The target is glutamyl-tRNA synthetase from leotiomyceta.

Target sequence: MADILPPLPAEYARGLELIDAAHAQDSRTAEGPDGTTIPYELKYAQKMTKWLARLCPEASPVLQLACRAQHFRRWEIPRSSYPMTRPGYLTWRAKLKAQAASQVAELLASPEIQPPIPEEARSRIAALIRKENLKADEETQVLEDAACLVFLDDQFDDFESKSDLDEAKMIGILQKTWGKMGEKGRQLALEMNHSDRAKELIGKALAG

Starting binder: MDDFSGSSDELFDFLFERLEEEMYEEGFDIDELFEVWDEHPDELDVLFDALLFSDDDDAEEIVDILVEIFMTLLRNR

All structures and binding effects here are computed, not measured.

## Trial 1: positions 34 and 49

Does the p.Phe34Ala/p.Asp49Thr variant bind the target more tightly than its parent, the starting binder?

Prediction: No; binding is weaker. In the binder's second helix, Phe34 lies against the target's Arg79, Ser80 and Met84, and the short alanine no longer reaches Arg79. Thr49 replaces salt bridges to target Arg93 and Lys180 with a hydrogen bond to Lys180. Either loss could matter, and the parent stays.

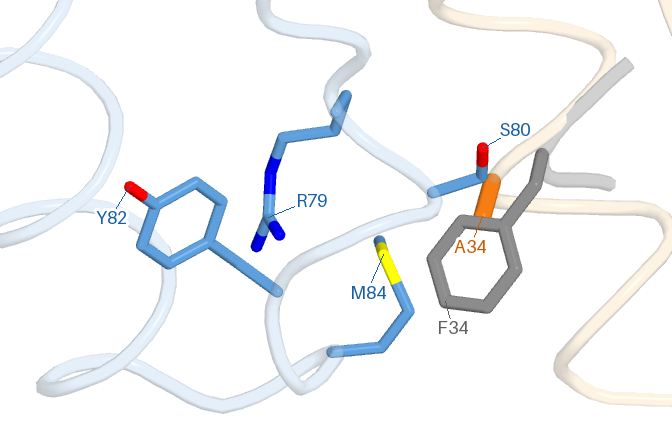
The p.Phe34Ala site by target Arg79, Ser80 and Met84, with the old side chain gray, the new one orange and target residues blue. In every panel, a dashed line is a polar contact in that particular model; the discussion ignores those that don't recur across predictions.

## Trial 2: positions 33 and 34

Is binding gained or reduced with p.Leu33Ile/p.Phe34Met?

Prediction: Reduced. Met34 keeps the phenylalanine's partners, but Ile33 only grazes the target's Met84, against which leucine rested. A branched isoleucine and a flexible methionine may cover this nonpolar side chain less well than the original pair, which is retained.

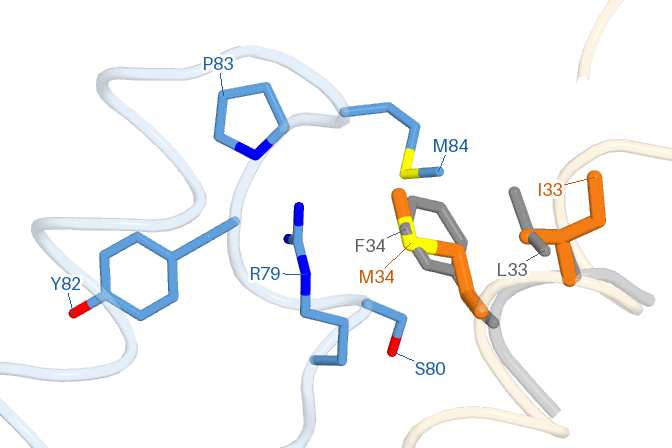
The p.Leu33Ile/p.Phe34Met sites near target Arg79, Ser80 and Met84.

## Trial 3: positions 12 and 62

Is the interaction likely to be reinforced by p.Phe12Asp/p.Ile62Glu?

Prediction: No, likely severely undermined. The variant cannot be placed reliably on the target, so its contacts are unknown. In the parent, first-helix Phe12 rests on target Arg86 and Tyr89, while third-helix Ile62 has no lasting target contact. Charges in place of these hydrophobic residues could spoil the interface, the binder's fold or both. Neither is kept.

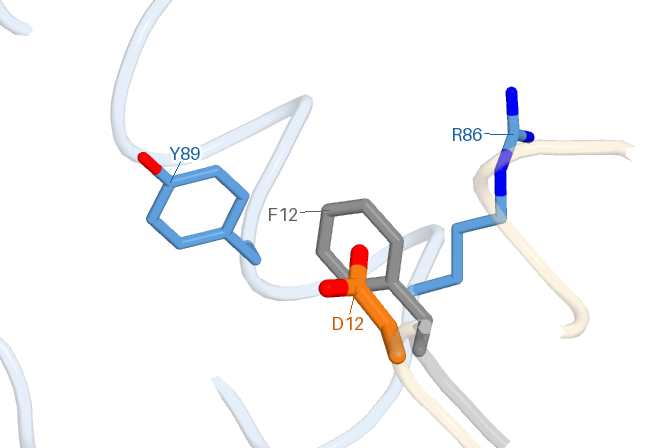
The p.Phe12Asp site by target Arg86 and Tyr89, with the variant laid onto the parent's pose.

## Trial 4: positions 2, 41 and 54

Does the p.Asp2Glu/p.Pro41Phe/p.Ser54Asp variant bind more tightly than the parent?

Prediction: Yes, it binds more tightly. Pro41, in the second helix, touches only the target's Arg74, whereas phenylalanine also reaches His71, Trp92 and Leu96. Nearby, binder Asp45 switches its salt bridge from target Arg74 to Arg93. In the loops, position 2 stays off the target, and Asp54 gives up serine's hydrogen bond to target Lys176. Filling a partly aromatic pocket with a ring is the likeliest benefit, though that substitution is not isolated. This variant becomes the parent.

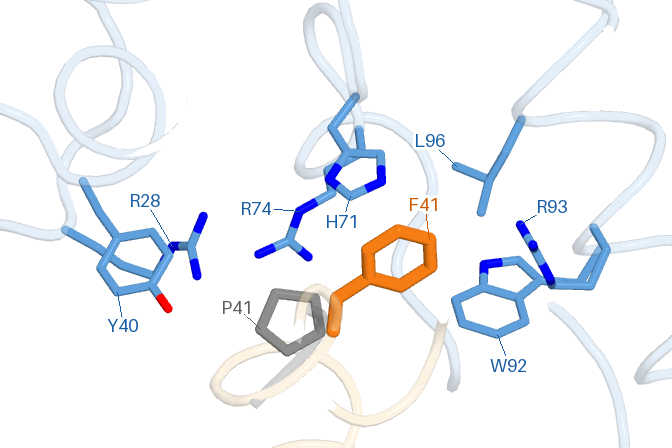
The p.Pro41Phe site among target His71, Arg74, Trp92 and Leu96.

## Trial 5: positions 42 and 49

Is binding gained or reduced with p.Asp42Pro/p.Asp49Ser?

Prediction: Neither; it is about the same. Pro42 rests on the target's Tyr40, Tyr44 and His71, but forfeits aspartate's hydrogen bonds to Tyr40 and His71 and its salt bridge to Arg74. Ser49 trades a salt bridge with target Lys180 for a hydrogen bond. Both substitutions also remove an acid from beside a target acid, Glu41 and Glu144 respectively, so relieved repulsion may offset the losses. The parent stands.

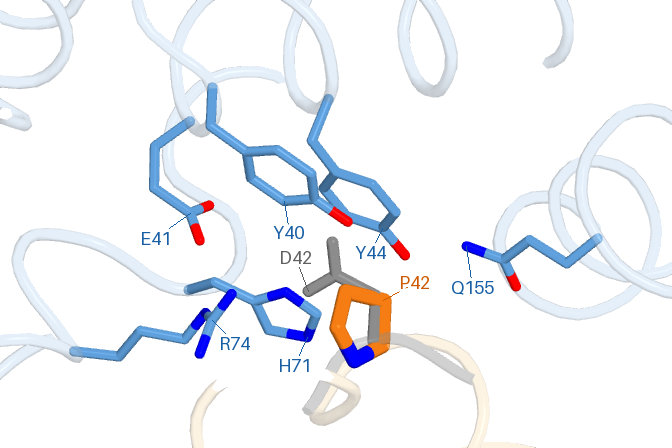
The p.Asp42Pro site by target Tyr40, Glu41, Tyr44, His71 and Arg74.

## Trial 6: positions 20 and 51

Is the interaction likely to be reinforced by p.Glu20Leu/p.Leu51Phe?

Prediction: Yes, likely reinforced. Glu20, in the first helix, has no stable partner on the target, but leucine joins the cluster around target Met84. At the end of the second helix, Leu51 only brushes target Ile173 and Lys176, while the larger phenylalanine settles against both. Each plausibly buries more nonpolar surface, since even lysine offers a hydrocarbon stem. Both pass into the new parent.

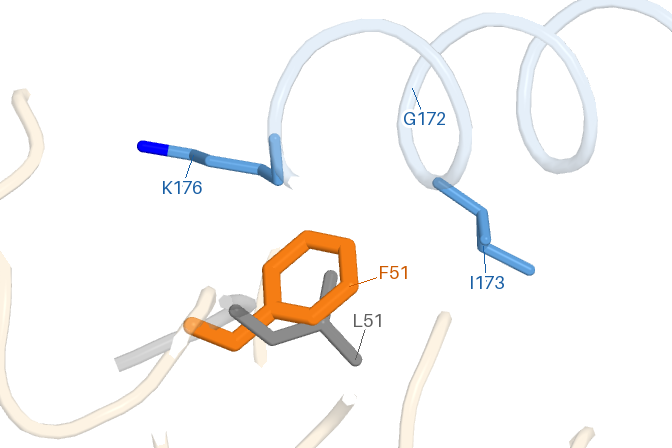
The p.Leu51Phe site by target Ile173 and Lys176.

## Trial 7: positions 19 and 37

Does the p.Leu19Met/p.Trp37Phe variant bind more tightly than the parent?

Prediction: No; binding is much weaker. Phe37 touches the same target residues as tryptophan, namely Arg79, Met84, Tyr89 and Trp92, although with a smaller ring. Met19 loses only leucine's glancing contact with Met84. These modest changes do not explain so large a drop, and the parent stays.

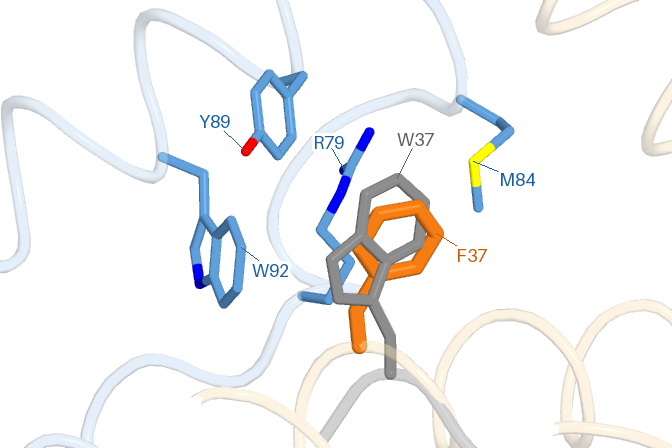
The p.Trp37Phe site among target Arg79, Met84, Tyr89 and Trp92.

## Trial 8: positions 9, 48 and 51

Is binding gained or reduced with p.Asp9Ser/p.Phe48Tyr/p.Phe51Lys?

Prediction: Greatly reduced. No trustworthy bound arrangement emerges, so only the parent's contacts can guide us. Ser9 cannot make aspartate's salt bridge to target Arg86, Tyr48 adds a hydroxyl to a ring that sat against target Tyr89, and Lys51 would bring positive charge to target Ile173 and Lys176. Any of these could contribute, and none is kept.

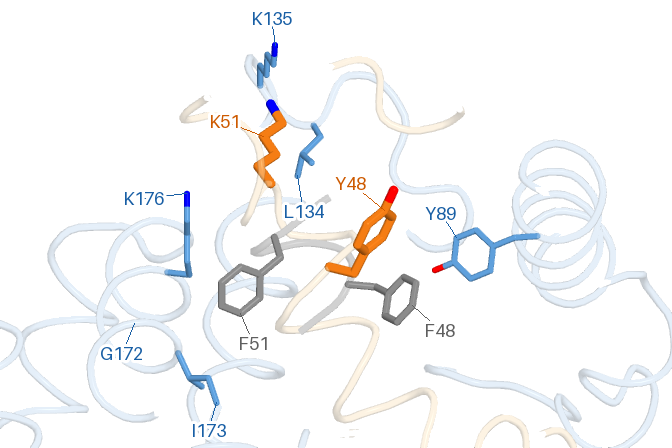
The p.Phe48Tyr/p.Phe51Lys sites near target Tyr89, Ile173 and Lys176, with the variant laid onto the parent's pose.

## Trial 9: positions 3, 19 and 41

Is the interaction likely to be reinforced by p.Asp3Glu/p.Leu19Phe/p.Phe41Tyr?

Prediction: No, likely undermined. Position 3 remains away from the target, Phe19 loses leucine's light touch on target Met84, and Tyr41 occupies the same pocket as phenylalanine but no longer meets target Arg93. Binder Phe12 and Phe16 both leave target Tyr89. With both replacements of Leu19 appearing in poorer variants, that leucine may help position the first helix, though neither was tested alone. The parent remains.

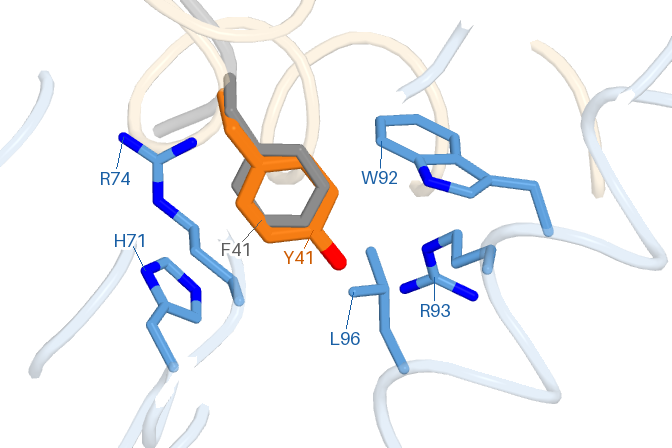
The p.Phe41Tyr site among target His71, Arg74, Trp92, Arg93 and Leu96.

## Trial 10: positions 12 and 69

Does the p.Phe12Met/p.Ile69Val variant bind more tightly than the parent?

Prediction: Yes, it binds more tightly. Met12 keeps the contacts with target Arg86 and Tyr89 and adds Leu90. Binder Asp13 gains a salt bridge to Arg86, which binder Phe16 now touches too. In the third helix, Val69 holds on to target Phe159 but loses Ile173. A flexible, still nonpolar residue at 12 may seat the first helix better, although valine's share is unknown. This becomes the parent.

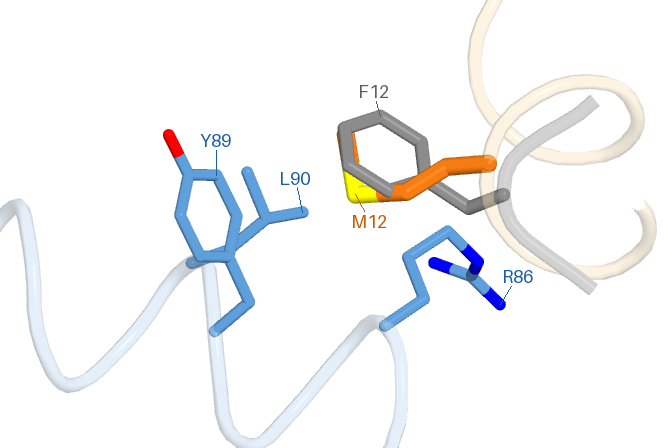
The p.Phe12Met site by target Arg86, Tyr89 and Leu90.

## Trial 11: positions 4, 42 and 68

Is binding gained or reduced with p.Phe4Tyr/p.Asp42Pro/p.Glu68Ser?

Prediction: Neither; it is essentially unchanged. Position 4 engages the target in neither form. Pro42 again exchanges hydrogen bonds for nonpolar contact and removes a charge near target Glu41. Ser68, in the third helix, keeps glutamate's contact with target Leu165 and adds Lys169. Gains and losses seem to balance, so the parent stays.

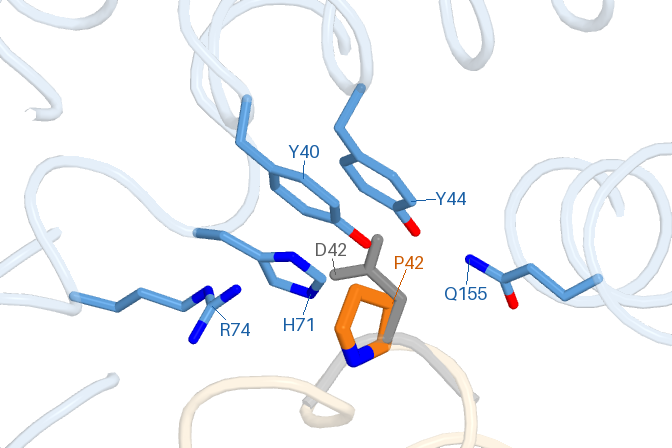
The p.Asp42Pro site by target Tyr40, Tyr44 and His71.

## Trial 12: positions 37 and 76

Is the interaction likely to be reinforced by p.Trp37Phe/p.Asn76Gln?

Prediction: No, likely left much as is. Phe37 again preserves tryptophan's partners, while Gln76, near the binder's end, loses asparagine's hydrogen bond to the backbone of target Lys162. The smaller ring can apparently be tolerated, which shifts suspicion for trial 7 toward p.Leu19Met or the combination, though the parents differ. Neither substitution is adopted.

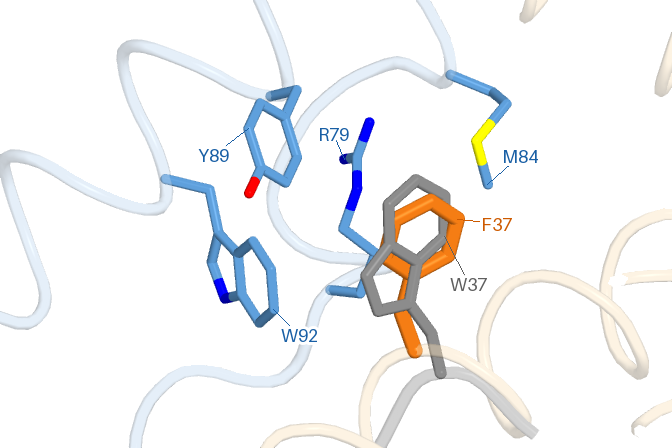
The p.Trp37Phe site by target Arg79, Met84, Tyr89 and Trp92.

## Trial 13: positions 13, 20 and 43

Does the p.Asp13Glu/p.Leu20Phe/p.Glu43Ser variant bind more tightly than the parent?

Prediction: No; binding is weaker. Glu13 keeps aspartate's charge yet loses the salt bridge to target Arg86, a reminder that length matters too. Phe20 touches target Met84 as leucine did. Ser43 stays against target Phe151 and hydrogen-bonds to Gln155, where glutamate simply rested. The lost bridge is a plausible but unproven cause, and the parent is retained.

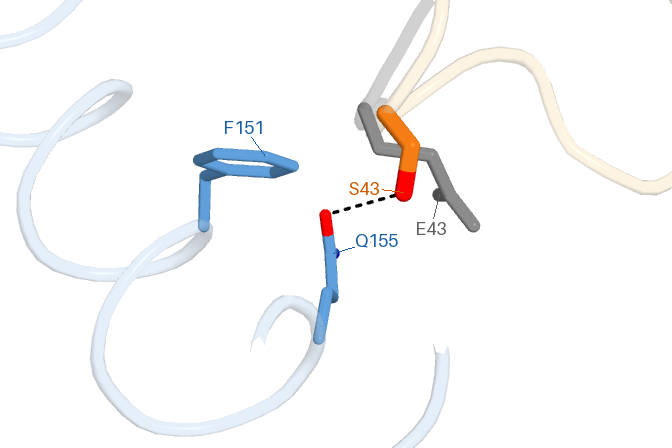
The p.Glu43Ser site by target Phe151 and Gln155.

## Trial 14: positions 38 and 76

Is binding gained or reduced with p.Asp38His/p.Asn76Ser?

Prediction: Reduced. Asp38, in the second helix, makes backbone hydrogen bonds with target Arg28 and Arg74, bonds to the backbone of Arg79 and nestles against Pro78. Histidine keeps only the Arg74 bond. Ser76 lets go of target Lys162, and binder Asp13 loses its bridge to target Arg86. Since losing the Lys162 bond was tolerated in trial 12, position 38 is the stronger suspect. The parent stays.

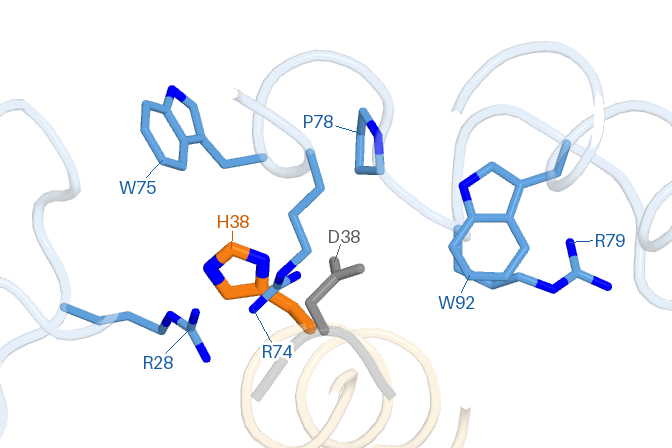
The p.Asp38His site among target Arg28, Arg74, Pro78 and Arg79.

## Trial 15: positions 29 and 42

Is the interaction likely to be reinforced by p.Asp29Thr/p.Asp42Pro?

Prediction: No, likely strongly undermined. Loop position 29 has no lasting target contact before or after. Pro42 makes its familiar exchange of hydrogen bonds for nonpolar contact, while binder Thr72 and Asn76 lose links to target Phe159 and Lys162. The contacts hardly explain the size of the drop. Pro42 appeared in two neutral variants, so Asp29 may matter indirectly, perhaps by stabilizing the start of the second helix. The parent stands.

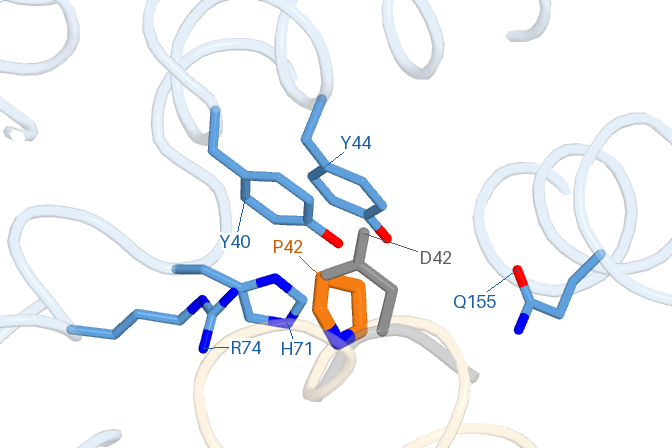
The p.Asp42Pro site near target Tyr40, Tyr44, His71 and Arg74.

## What the target wants

The best design combines the substitutions of trials 4, 6 and 10 and is predicted to bind far better than the starting binder.

Final binder: MEDFSGSSDELMDFLFERLLEEMYEEGFDIDELFEVWDEHFDELDVLFDAFLFDDDDDAEEIVDILVEVFMTLLRNR

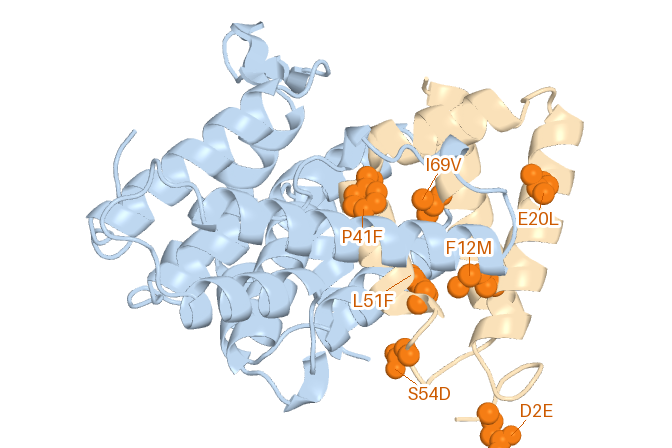
The final complex, with the target pale blue, the binder pale orange and side chains that differ from the start as orange spheres.

The predictions favor broad nonpolar coverage, although substitutions always came in groups and individual roles are inferred. Binder Phe16, Leu20, Ile30, Leu33, Phe34 and Trp37 surround the target's Met84, and Met12 lies against its Tyr89 and Leu90. Position 41 suits a phenylalanine reaching target Trp92 and Leu96, and position 51 suits another against Ile173 and Lys176. Position 37 appears to accept tryptophan or phenylalanine.

They also favor short, well-placed acids: binder Asp9 and Asp13 at target Arg86, Asp45 at Arg93, Asp54 at Lys176, and Asp38 in its hydrogen-bond network. Binder Asp42 and Asp49, each beside a target acid, seem more negotiable.

The predictions argue against charges at the binder's hydrophobic positions 12, 51 and 62, against replacing Phe34 or Asp38, and against assuming that Leu19 and Asp29 are free to change because they make little or no contact with the target.